# Reshaping a nanobody against a Streptomyces thioredoxin domain protein

The target was a thioredoxin domain-containing protein from Streptomyces: MAVTPLTSLSAFEQAIAGGTPAVVGFCATWAGLCRAIGPVFERYSELPEFTETVGFYRVDIDEAAAVARRADVGPVPVFMAFREGTRIAESVAPDPGSLRELIAKVSTMGTP

The starting binder was a 112-residue nanobody: EVQLVESGGGLVQAGGSLRLSCVASGITISGLWMAWYRQPPGNERDWVATIYRDETFYADSVKGRFTVSRDNAKNTLYLQMNSLEPEDTATYYCWDHKHNIWGQGTLVTVSS

This is the structural model for those sequences.
């Protein structure tokens, strides 16, 4: 499954509400680091060890400004993990290794 | 003082191969997050391939045809391009995450 774009506050709230961890990447098209990490995030979302244990989402902070405000997004890129509506992890401007570690860590939290 | 210099571009017939080089100076590239991008004439810059430590990532349009690698002893990043198509015509840039810098680009023209 590919990374799902979230374009409304209602979609965001629904994505983060469940017991399966949701990892949301916040980005903007004009940010060079977003261009660099985005493909990596997409590739990780397709790994078999994560596809059924983590939900993968992205938010364009200009397109969905209400979501960015709701999540209190500062500098981009930032990746936040949520479970049952609560932020459980965050990584600001990660390199590929740090991003994978975030995903791996939260992937163990959602399946008892 | 950190510089990236691409070379190896040129004119090649469809089905042919080229190897691009990106020589780094002022920085040691071992393990670094680096990437190749390309800008087709009159178009936006597109991501091609990424390398981080021993992980490699590829755009769908080049997967199976292109291989990114590096030679730490020569401080050089490579892009091996096989089975070239006219759509691969572009200026190719290498990118370094640590300093967020680009090279000058090397032009690849693939003729039918």
């Amino acid at each position: 499954m590919a990374v799902t774009p979230l374009t409304s506050l209602s979609a965001f709230e629904q994505a983060i509400a469940g017991g399966t961890p949701a990892v949301v990447g916040f980005c903007a098209t004009w940010a060079g680091l977003c261009r660099a990490i985005g493909p990596v995030f997409e590739r990780y979302s397709e790994l078999p060890e994560f596809t059924e244990t983590v939900g993968f989402y992205r938010v364009d902070i200009d397109e969905a400004a209400a979501v960015a405000r709701r999540a209190d997004v500062g500098p981009v890129p930032v990746f936040m993990a949520f479970r049952e509506g609560t932020r459980i992890a965050e990584s600001v401007a990660p390199d590929p290794g740090s991003l994978r570690e975030l995903i791996a860590k939260v992937s163990t939290m959602g399946t008892p | 003082e950190v510089q990236l210099v691409e070379s190896g571009g040129g004119l090649v017939q469809a089905g042919g191969s080229l190897r691009l080089s990106c020589v780094a100076s002022g920085i040691t590239i071992s393990g670094l997050w680096m990437a190749w991008y390309r800008q087709p004439p009159g178009n936006e810059r597109d991501w091609v391939a990424t390398i981080y430590r021993d992980e490699t990532f590829y755009a769908d349009s080049v997967k199976g045809r292109f291989t990114v690698s590096r030679d730490n002893a020569k401080n050089t990043l490579y892009l091996q391009m096989n089975s070239l198509e006219p759509e691969d015509t572009a200026t190719y840039y290498c990118w370094d995450h640590k300093h967020n810098i680009w090279g000058q680009g090397t032009l690849v023209t693939v003729s039918s």

The site combined a helical stretch of the target, from Gly32 to Glu46, with the Ala93 to Asp95 loop and the helix beginning at Pro96. The nanobody met it with Trp33 in CDR1, Trp47 in the framework, Tyr52, Glu55 and Phe57 in CDR2, and Trp95 in CDR3. Numbering is sequential along each chain and follows no antibody scheme.

Every structure and binding outcome here was computed, and none was measured. Each mutant was built on the best design so far, the incumbent, and compared with it.

## 1. Y52L, F57V, H97A

Binder Tyr52 lay against target Asp95, Pro96 and Gly97, Phe57 covered target Val40 and Arg43, and His97 grazed target Leu33. Introduced together, Y52L, F57V and H97A produced a predicted loss in binding. The mutant could not be placed reliably on the target. Shrinking three rings at once may have removed too much contact surface.

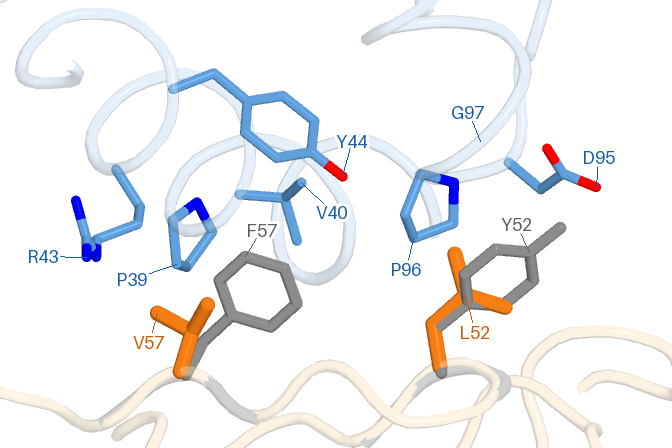
F57V and Y52L overlaid on the earlier pose, with old side chains gray, new ones orange and target residues, including Val40, Arg43 and Pro96, blue. Here and below, any dashes link polar atoms that lie close in one sampled model; only those that persist from model to model count as bonds in the text.

## 2. W33V, Y52I, E55Y

Binder Trp33 spanned target Ala36, Ile37, Asp95 and Pro96, sharing the last two with Tyr52. Glu55 hydrogen-bonded to target Tyr44 and formed a salt bridge with target Arg100. For predicted binding, W33V, Y52I and E55Y were harmful. No dependable pose emerged, perhaps because valine lacks tryptophan's reach and tyrosine lacks glutamate's charge.

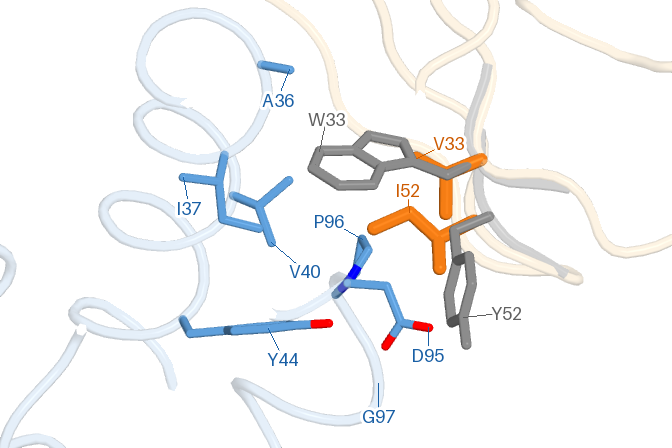
W33V and Y52I overlaid on the earlier pose, beside target Ala36, Ile37 and Pro96.

## 3. W33H, E55Y

W33H put a smaller ring where binder Trp33 bridged both halves of the site, and E55Y again replaced the partner of target Arg100. The mutant underperformed the incumbent in the model, and its placement was uncertain. Keeping binder Tyr52 was evidently not enough to offset this pair.

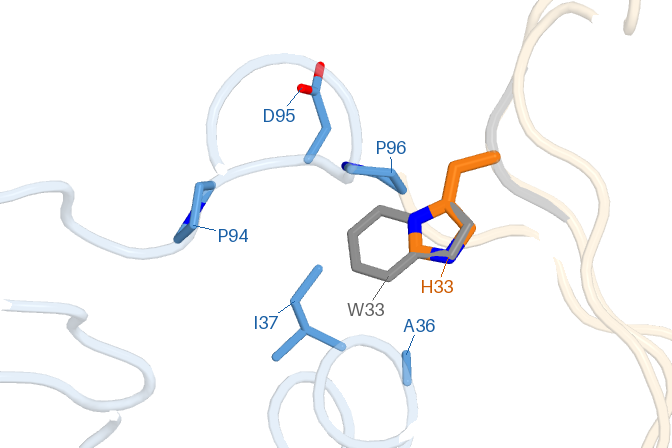
W33H overlaid on the earlier pose, with target Ala36, Ile37, Asp95 and Pro96.

## 4. W33F, Y52R, H97N

W33F and Y52R altered both binder rings on target Asp95 and Pro96, while H97N changed a light contact with target Leu33. The complex was predicted to form less readily, with no trustworthy pose. Arginine might in principle pair with target Asp95, but nothing here showed that it did.

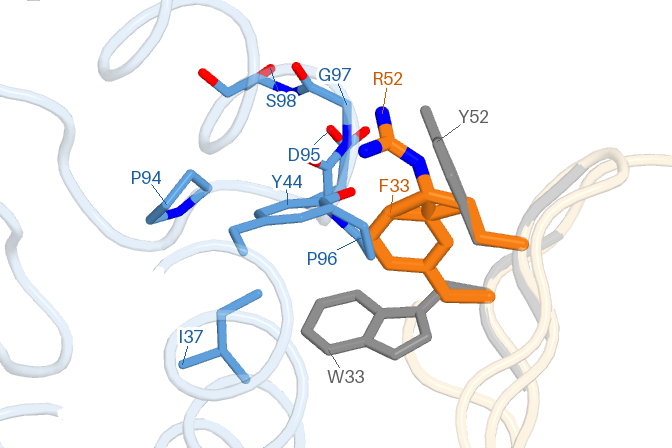
W33F and Y52R overlaid on the earlier pose, near target Ile37, Asp95 and Pro96.

## 5. Y52S, N100D

Y52S trimmed the ring lying along target Asp95 to Gly97, and N100D charged a CDR3 position with no steady contact. In the model, these changes appeared to leave the nanobody far better at binding, and it became the incumbent.

Ser52 touched only target Pro96, and Asp100 brushed target Gly32. Elsewhere, binder Trp33 reached target Leu33, Phe57 reached target Pro96, and Asp60 gained a salt bridge to target Arg43. The binder may have settled differently across the site, though neither change can be credited alone.

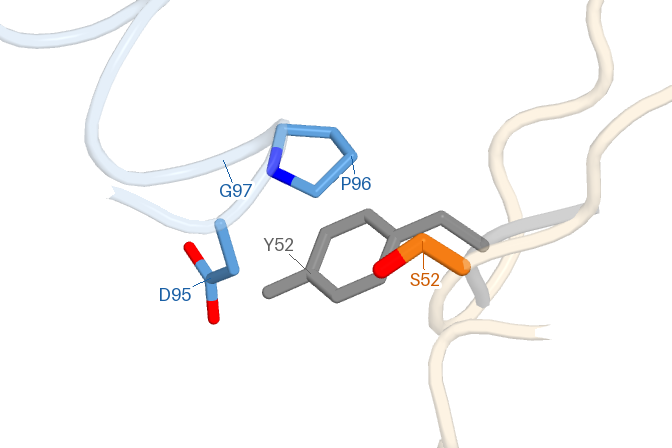
Y52S beside target Asp95, Pro96 and Gly97.

## 6. E55R, H97L, D100Q

E55R reversed the charge facing target Tyr44 and Arg100, H97L replaced a ring now resting on target Leu33, and D100Q neutralized the acid near target Gly32. The model expected binding to fall sharply and gave no reliable pose. A likely contributor was the exchange of a salt bridge for two neighboring positive charges.

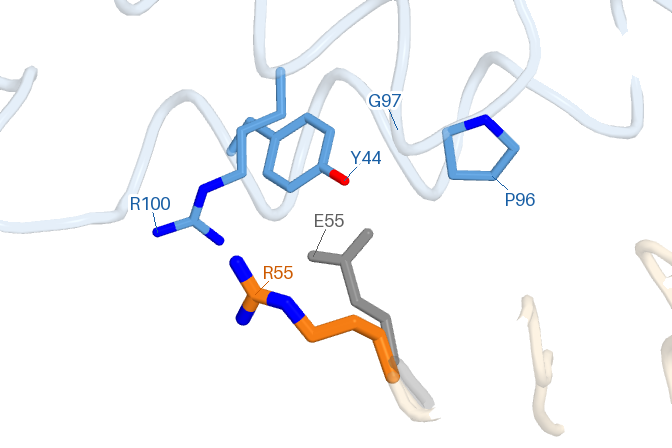
E55R overlaid on the earlier pose, facing target Tyr44 and Arg100.

## 7. S52Y, H97Y

Binder Ser52 sat on target Pro96, and His97 on target Leu33. Introduced into the incumbent, S52Y and H97Y produced a large predicted loss in binding. The pose was uncertain. Tyrosine at 52 had fitted the starting complex, so the trouble may have involved added bulk at 97 or the two rings together.

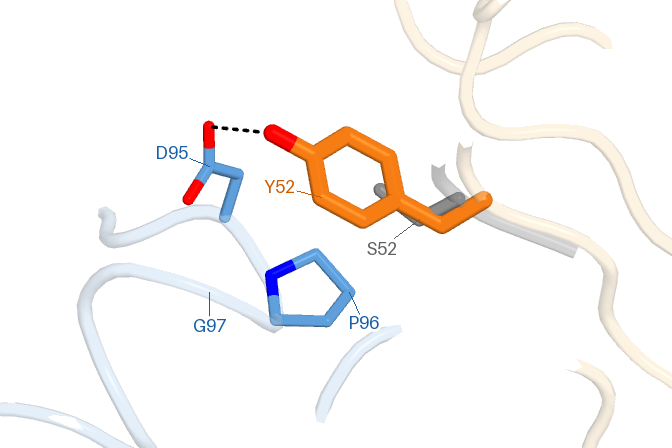
S52Y next to target Asp95, Pro96 and Gly97.

## 8. Y58R, A59R, D100R

Binder Tyr58 hydrogen-bonded through its backbone to target Arg43, which Ala59 also skimmed, and Asp100 lay near target Gly32. For modelled binding, Y58R, A59R and D100R were very harmful. No convincing arrangement was found, plausibly because two of the new positive charges sat close to target Arg43.

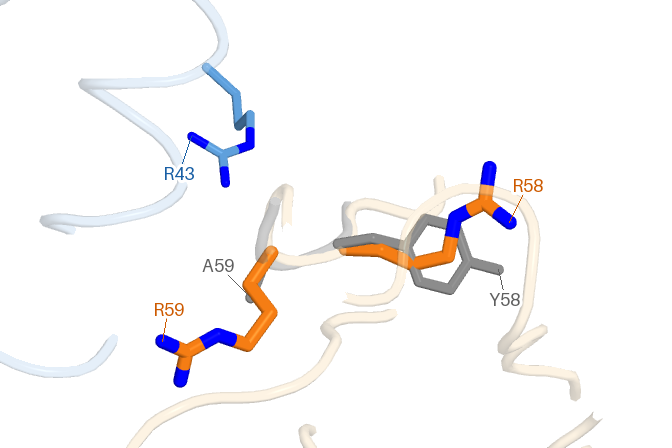
Y58R and A59R overlaid on the earlier pose, near target Arg43.

## 9. I29L, S52F, H97A

I29L changed a CDR1 residue with no lasting contact, while S52F and H97A changed those on target Pro96 and Leu33. The mutant was predicted to perform about like the incumbent, which stayed.

Phe52 covered target Asp95 to Gly97, Ala97 grazed target Leu33 and Ala36, and Leu29 remained unengaged. Binder Tyr37 picked up target Arg35, but Trp33 lost target Leu33 and Phe57 lost target Pro96. The gains and losses may have cancelled.

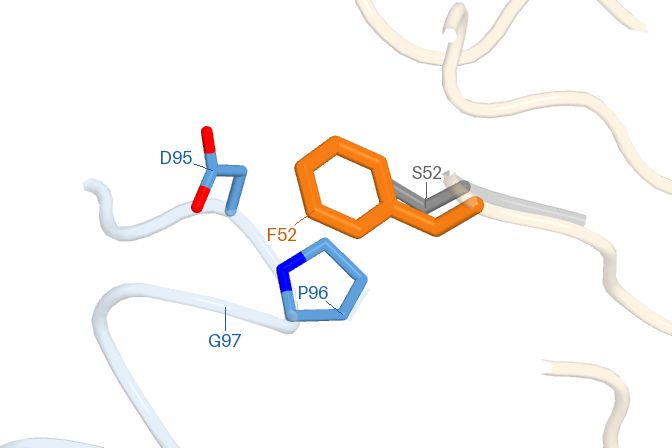
S52F alongside target Asp95, Pro96 and Gly97.

## 10. T50N, S52K, F57Y

Binder Thr50 just reached target Val40, Ser52 met target Pro96, and Phe57 lay among target Val40, Arg43, Tyr44 and Pro96. With T50N, S52K and F57Y, the complex was expected to form much less readily. Its geometry was unresolved, but all three changes added polarity, which probably suited the valine and proline surface poorly.

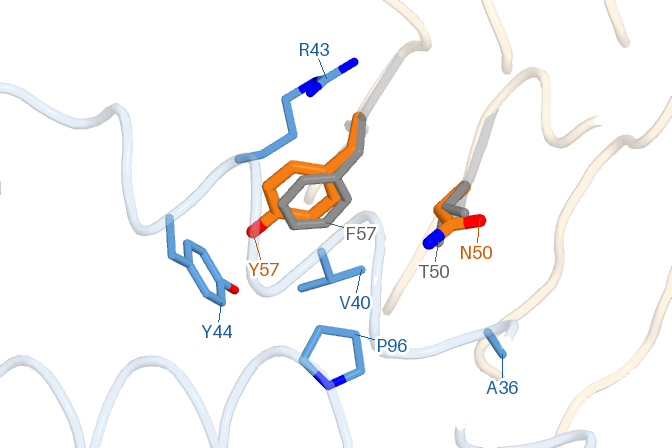
F57Y and T50N overlaid on the earlier pose, with target Val40, Arg43 and Tyr44.

## 11. S52Q, Y58W, D100E

S52Q, Y58W and D100E enlarged the binder residues beside target Pro96, Arg43 and Gly32, respectively. In the model, they appeared to leave the nanobody far worse at binding.

Gln52 touched target Asp95 and Pro96 and hydrogen-bonded to that aspartate and the backbone of target Gly97. However, Trp58 lacked the backbone bond to target Arg43, Glu100 made no steady contact, and binder Trp33 lost target Leu33. New hydrogen bonds may gain little when they merely replace bonds to water.

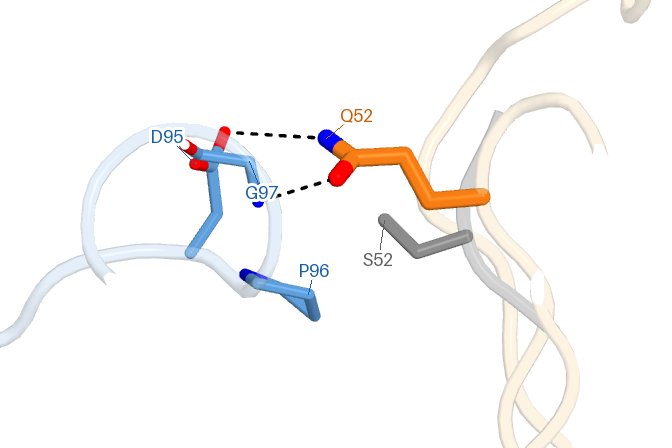
S52Q with target Asp95, Pro96 and Gly97.

## 12. S52F, H97V, H99R

Binder Ser52 and His97 still rested on target Pro96 and Leu33, and His99 had no steady partner. For S52F, H97V and H99R, the model expected binding to rise substantially, and all three were carried forward.

Phe52 lay on target Asp95 and Pro96, Val97 settled against target Ala36, and binder Tyr37 and Trp95 both gained target Arg35. Arg99 found no regular partner. Since S52F also appeared in the neutral ninth mutant, valine's fit is an attractive explanation, although the two mutants differed at 29 and 99 as well.

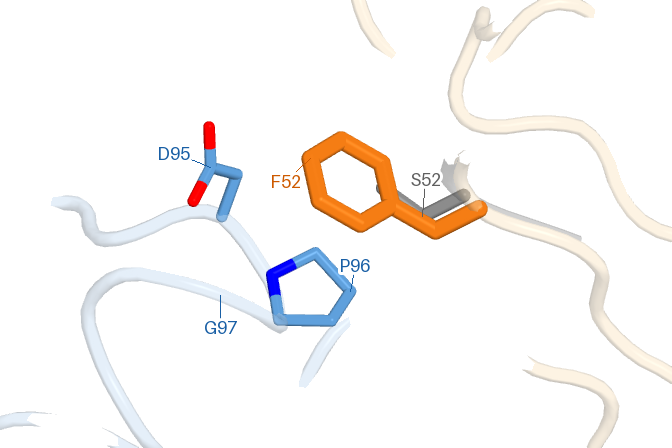
S52F by target Asp95, Pro96 and Gly97.

## 13. T50N, F52L

Binder Thr50 brushed target Val40, while Phe52 covered target Asp95 and Pro96. Introduced into the new incumbent, T50N and F52L produced a large loss in computed binding, leaving the pose in doubt. Leucine lacks a flat face to lay against proline, and asparagine may be too polar beside valine.

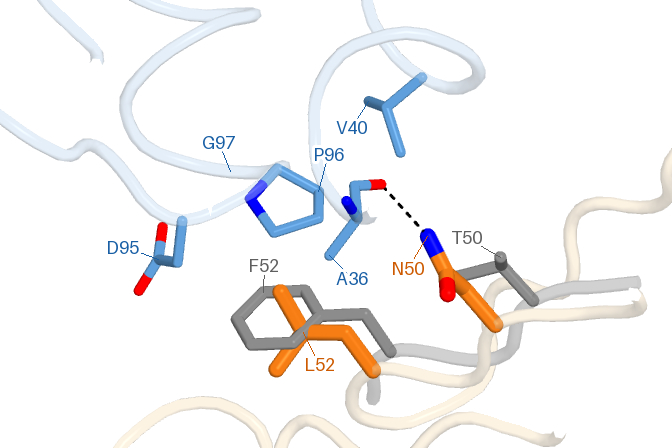
F52L and T50N near target Val40, Asp95 and Pro96.

## 14. F57L, A59M, K98R

Binder Phe57 contacted target Val40, Arg43, Tyr44 and Pro96, while Ala59 and Lys98 only grazed target Arg43 and Ala93, respectively. For predicted binding, F57L, A59M and K98R were beneficial, and this mutant took over as incumbent.

Leu57 kept all those partners except target Pro96, Met59 stayed marginal, and Arg98 hydrogen-bonded to the backbone of target Ala93. Binder Thr50 and Glu55 also pressed against target Val40 and Tyr44. The new bond, closer seating of CDR2, or both could explain the gain.

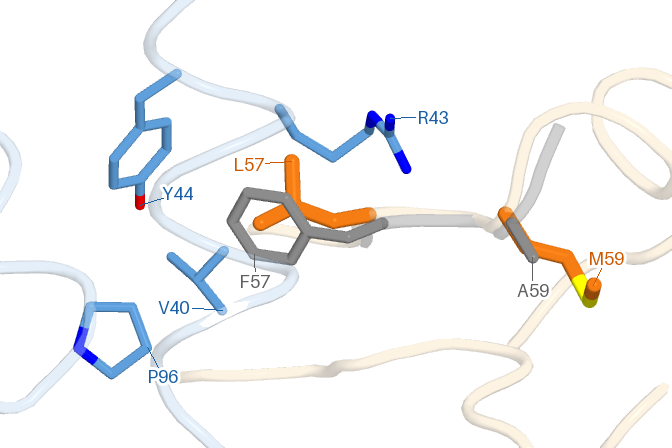
F57L and A59M with target Val40, Arg43, Tyr44 and Pro96.

## 15. T50Y, Y58K

T50Y enlarged the residue now nestled against target Val40, and Y58K put a positive charge at the edge of target Arg43. The mutant was predicted to underperform the incumbent by a wide margin.

Tyr50 only skimmed target Val40, and Lys58 held no steady contact. Binder Trp33 lost target Leu33, and Tyr37 lost both its packing and its hydrogen bond with target Arg35. These distant losses suggest that bulk or repulsion shifted the binder.

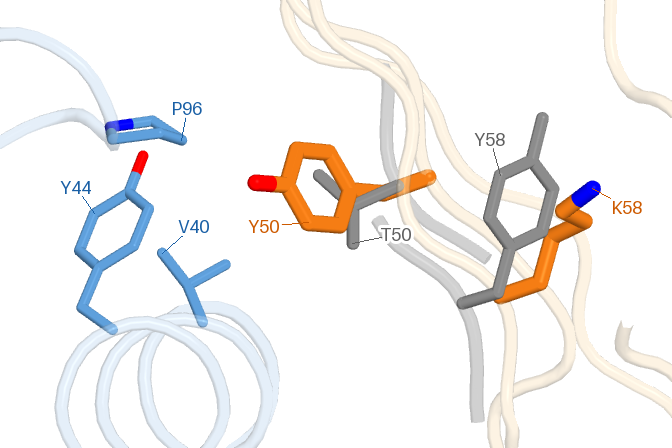
T50Y and Y58K with target Val40, Tyr44 and Pro96.

## 16. F52L, R98M

Binder Phe52 lay along target Asp95 to Gly97, and Arg98 bonded to the backbone of target Ala93. With F52L and R98M, the complex was predicted to form far less readily.

Leu52 fell short of target Gly97, and Met98, unable to donate that bond, rested on target Leu33. Binder Tyr37 lost its packing with target Arg35, and Glu55 lost its packing with target Tyr44 and its salt bridge to target Arg100. Either change may have loosened the wider interface.

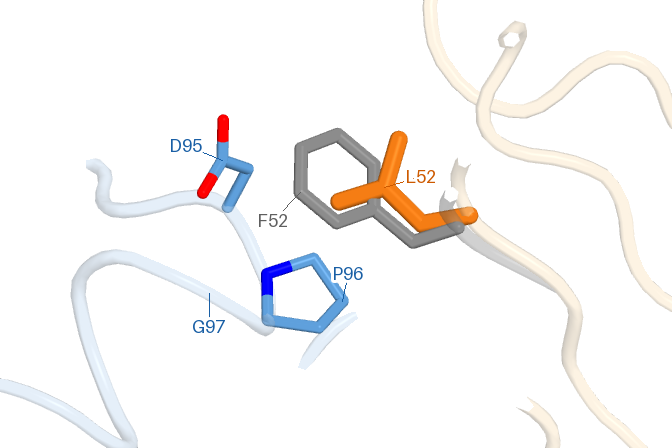
F52L beside target Asp95, Pro96 and Gly97.

## The final design and what the target wants

The best design was mutant 14, predicted to bind far better than the start: EVQLVESGGGLVQAGGSLRLSCVASGITISGLWMAWYRQPPGNERDWVATIFRDETLYMDSVKGRFTVSRDNAKNTLYLQMNSLEPEDTATYYCWDVRRDIWGQGTLVTVSS

Relative to the starting nanobody, it carried Y52F, F57L, A59M, H97V, K98R, H99R and N100D, and its interface was modelled with confidence.

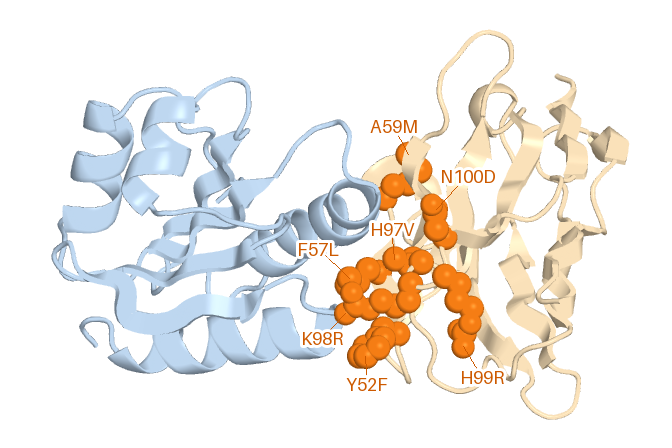
The whole final complex, with the target pale blue, the binder pale orange and side chains that differ from the start as orange spheres.

Because changes always came in groups, preferences at single positions are inferences. The predictions favor a broad nonpolar core: binder Trp33 bridging target Ala36 and Pro96, Trp47 on target Pro39, and Tyr37 and Trp95 against target Arg35. Around it, they favor compact Thr50 and hydrophobic Leu57 on target Val40, and Val97 on target Ala36. Over target Pro96, they favor phenylalanine at 52, with serine also workable. The favored polar anchors are Glu55, facing target Tyr44 and Arg100, and Arg98, reaching the backbone of target Ala93.

The predictions disfavored every mutant that shrank binder Trp33, removed the acid at 55, enlarged Thr50, or placed a branched aliphatic or long polar side chain at 52. They also argue against positive charge at 58 or 59, beside target Arg43. Even the final model left like charges close together, binder Asp60 by target Glu46 and binder Lys63 by target Arg43, and no mutant changed either position.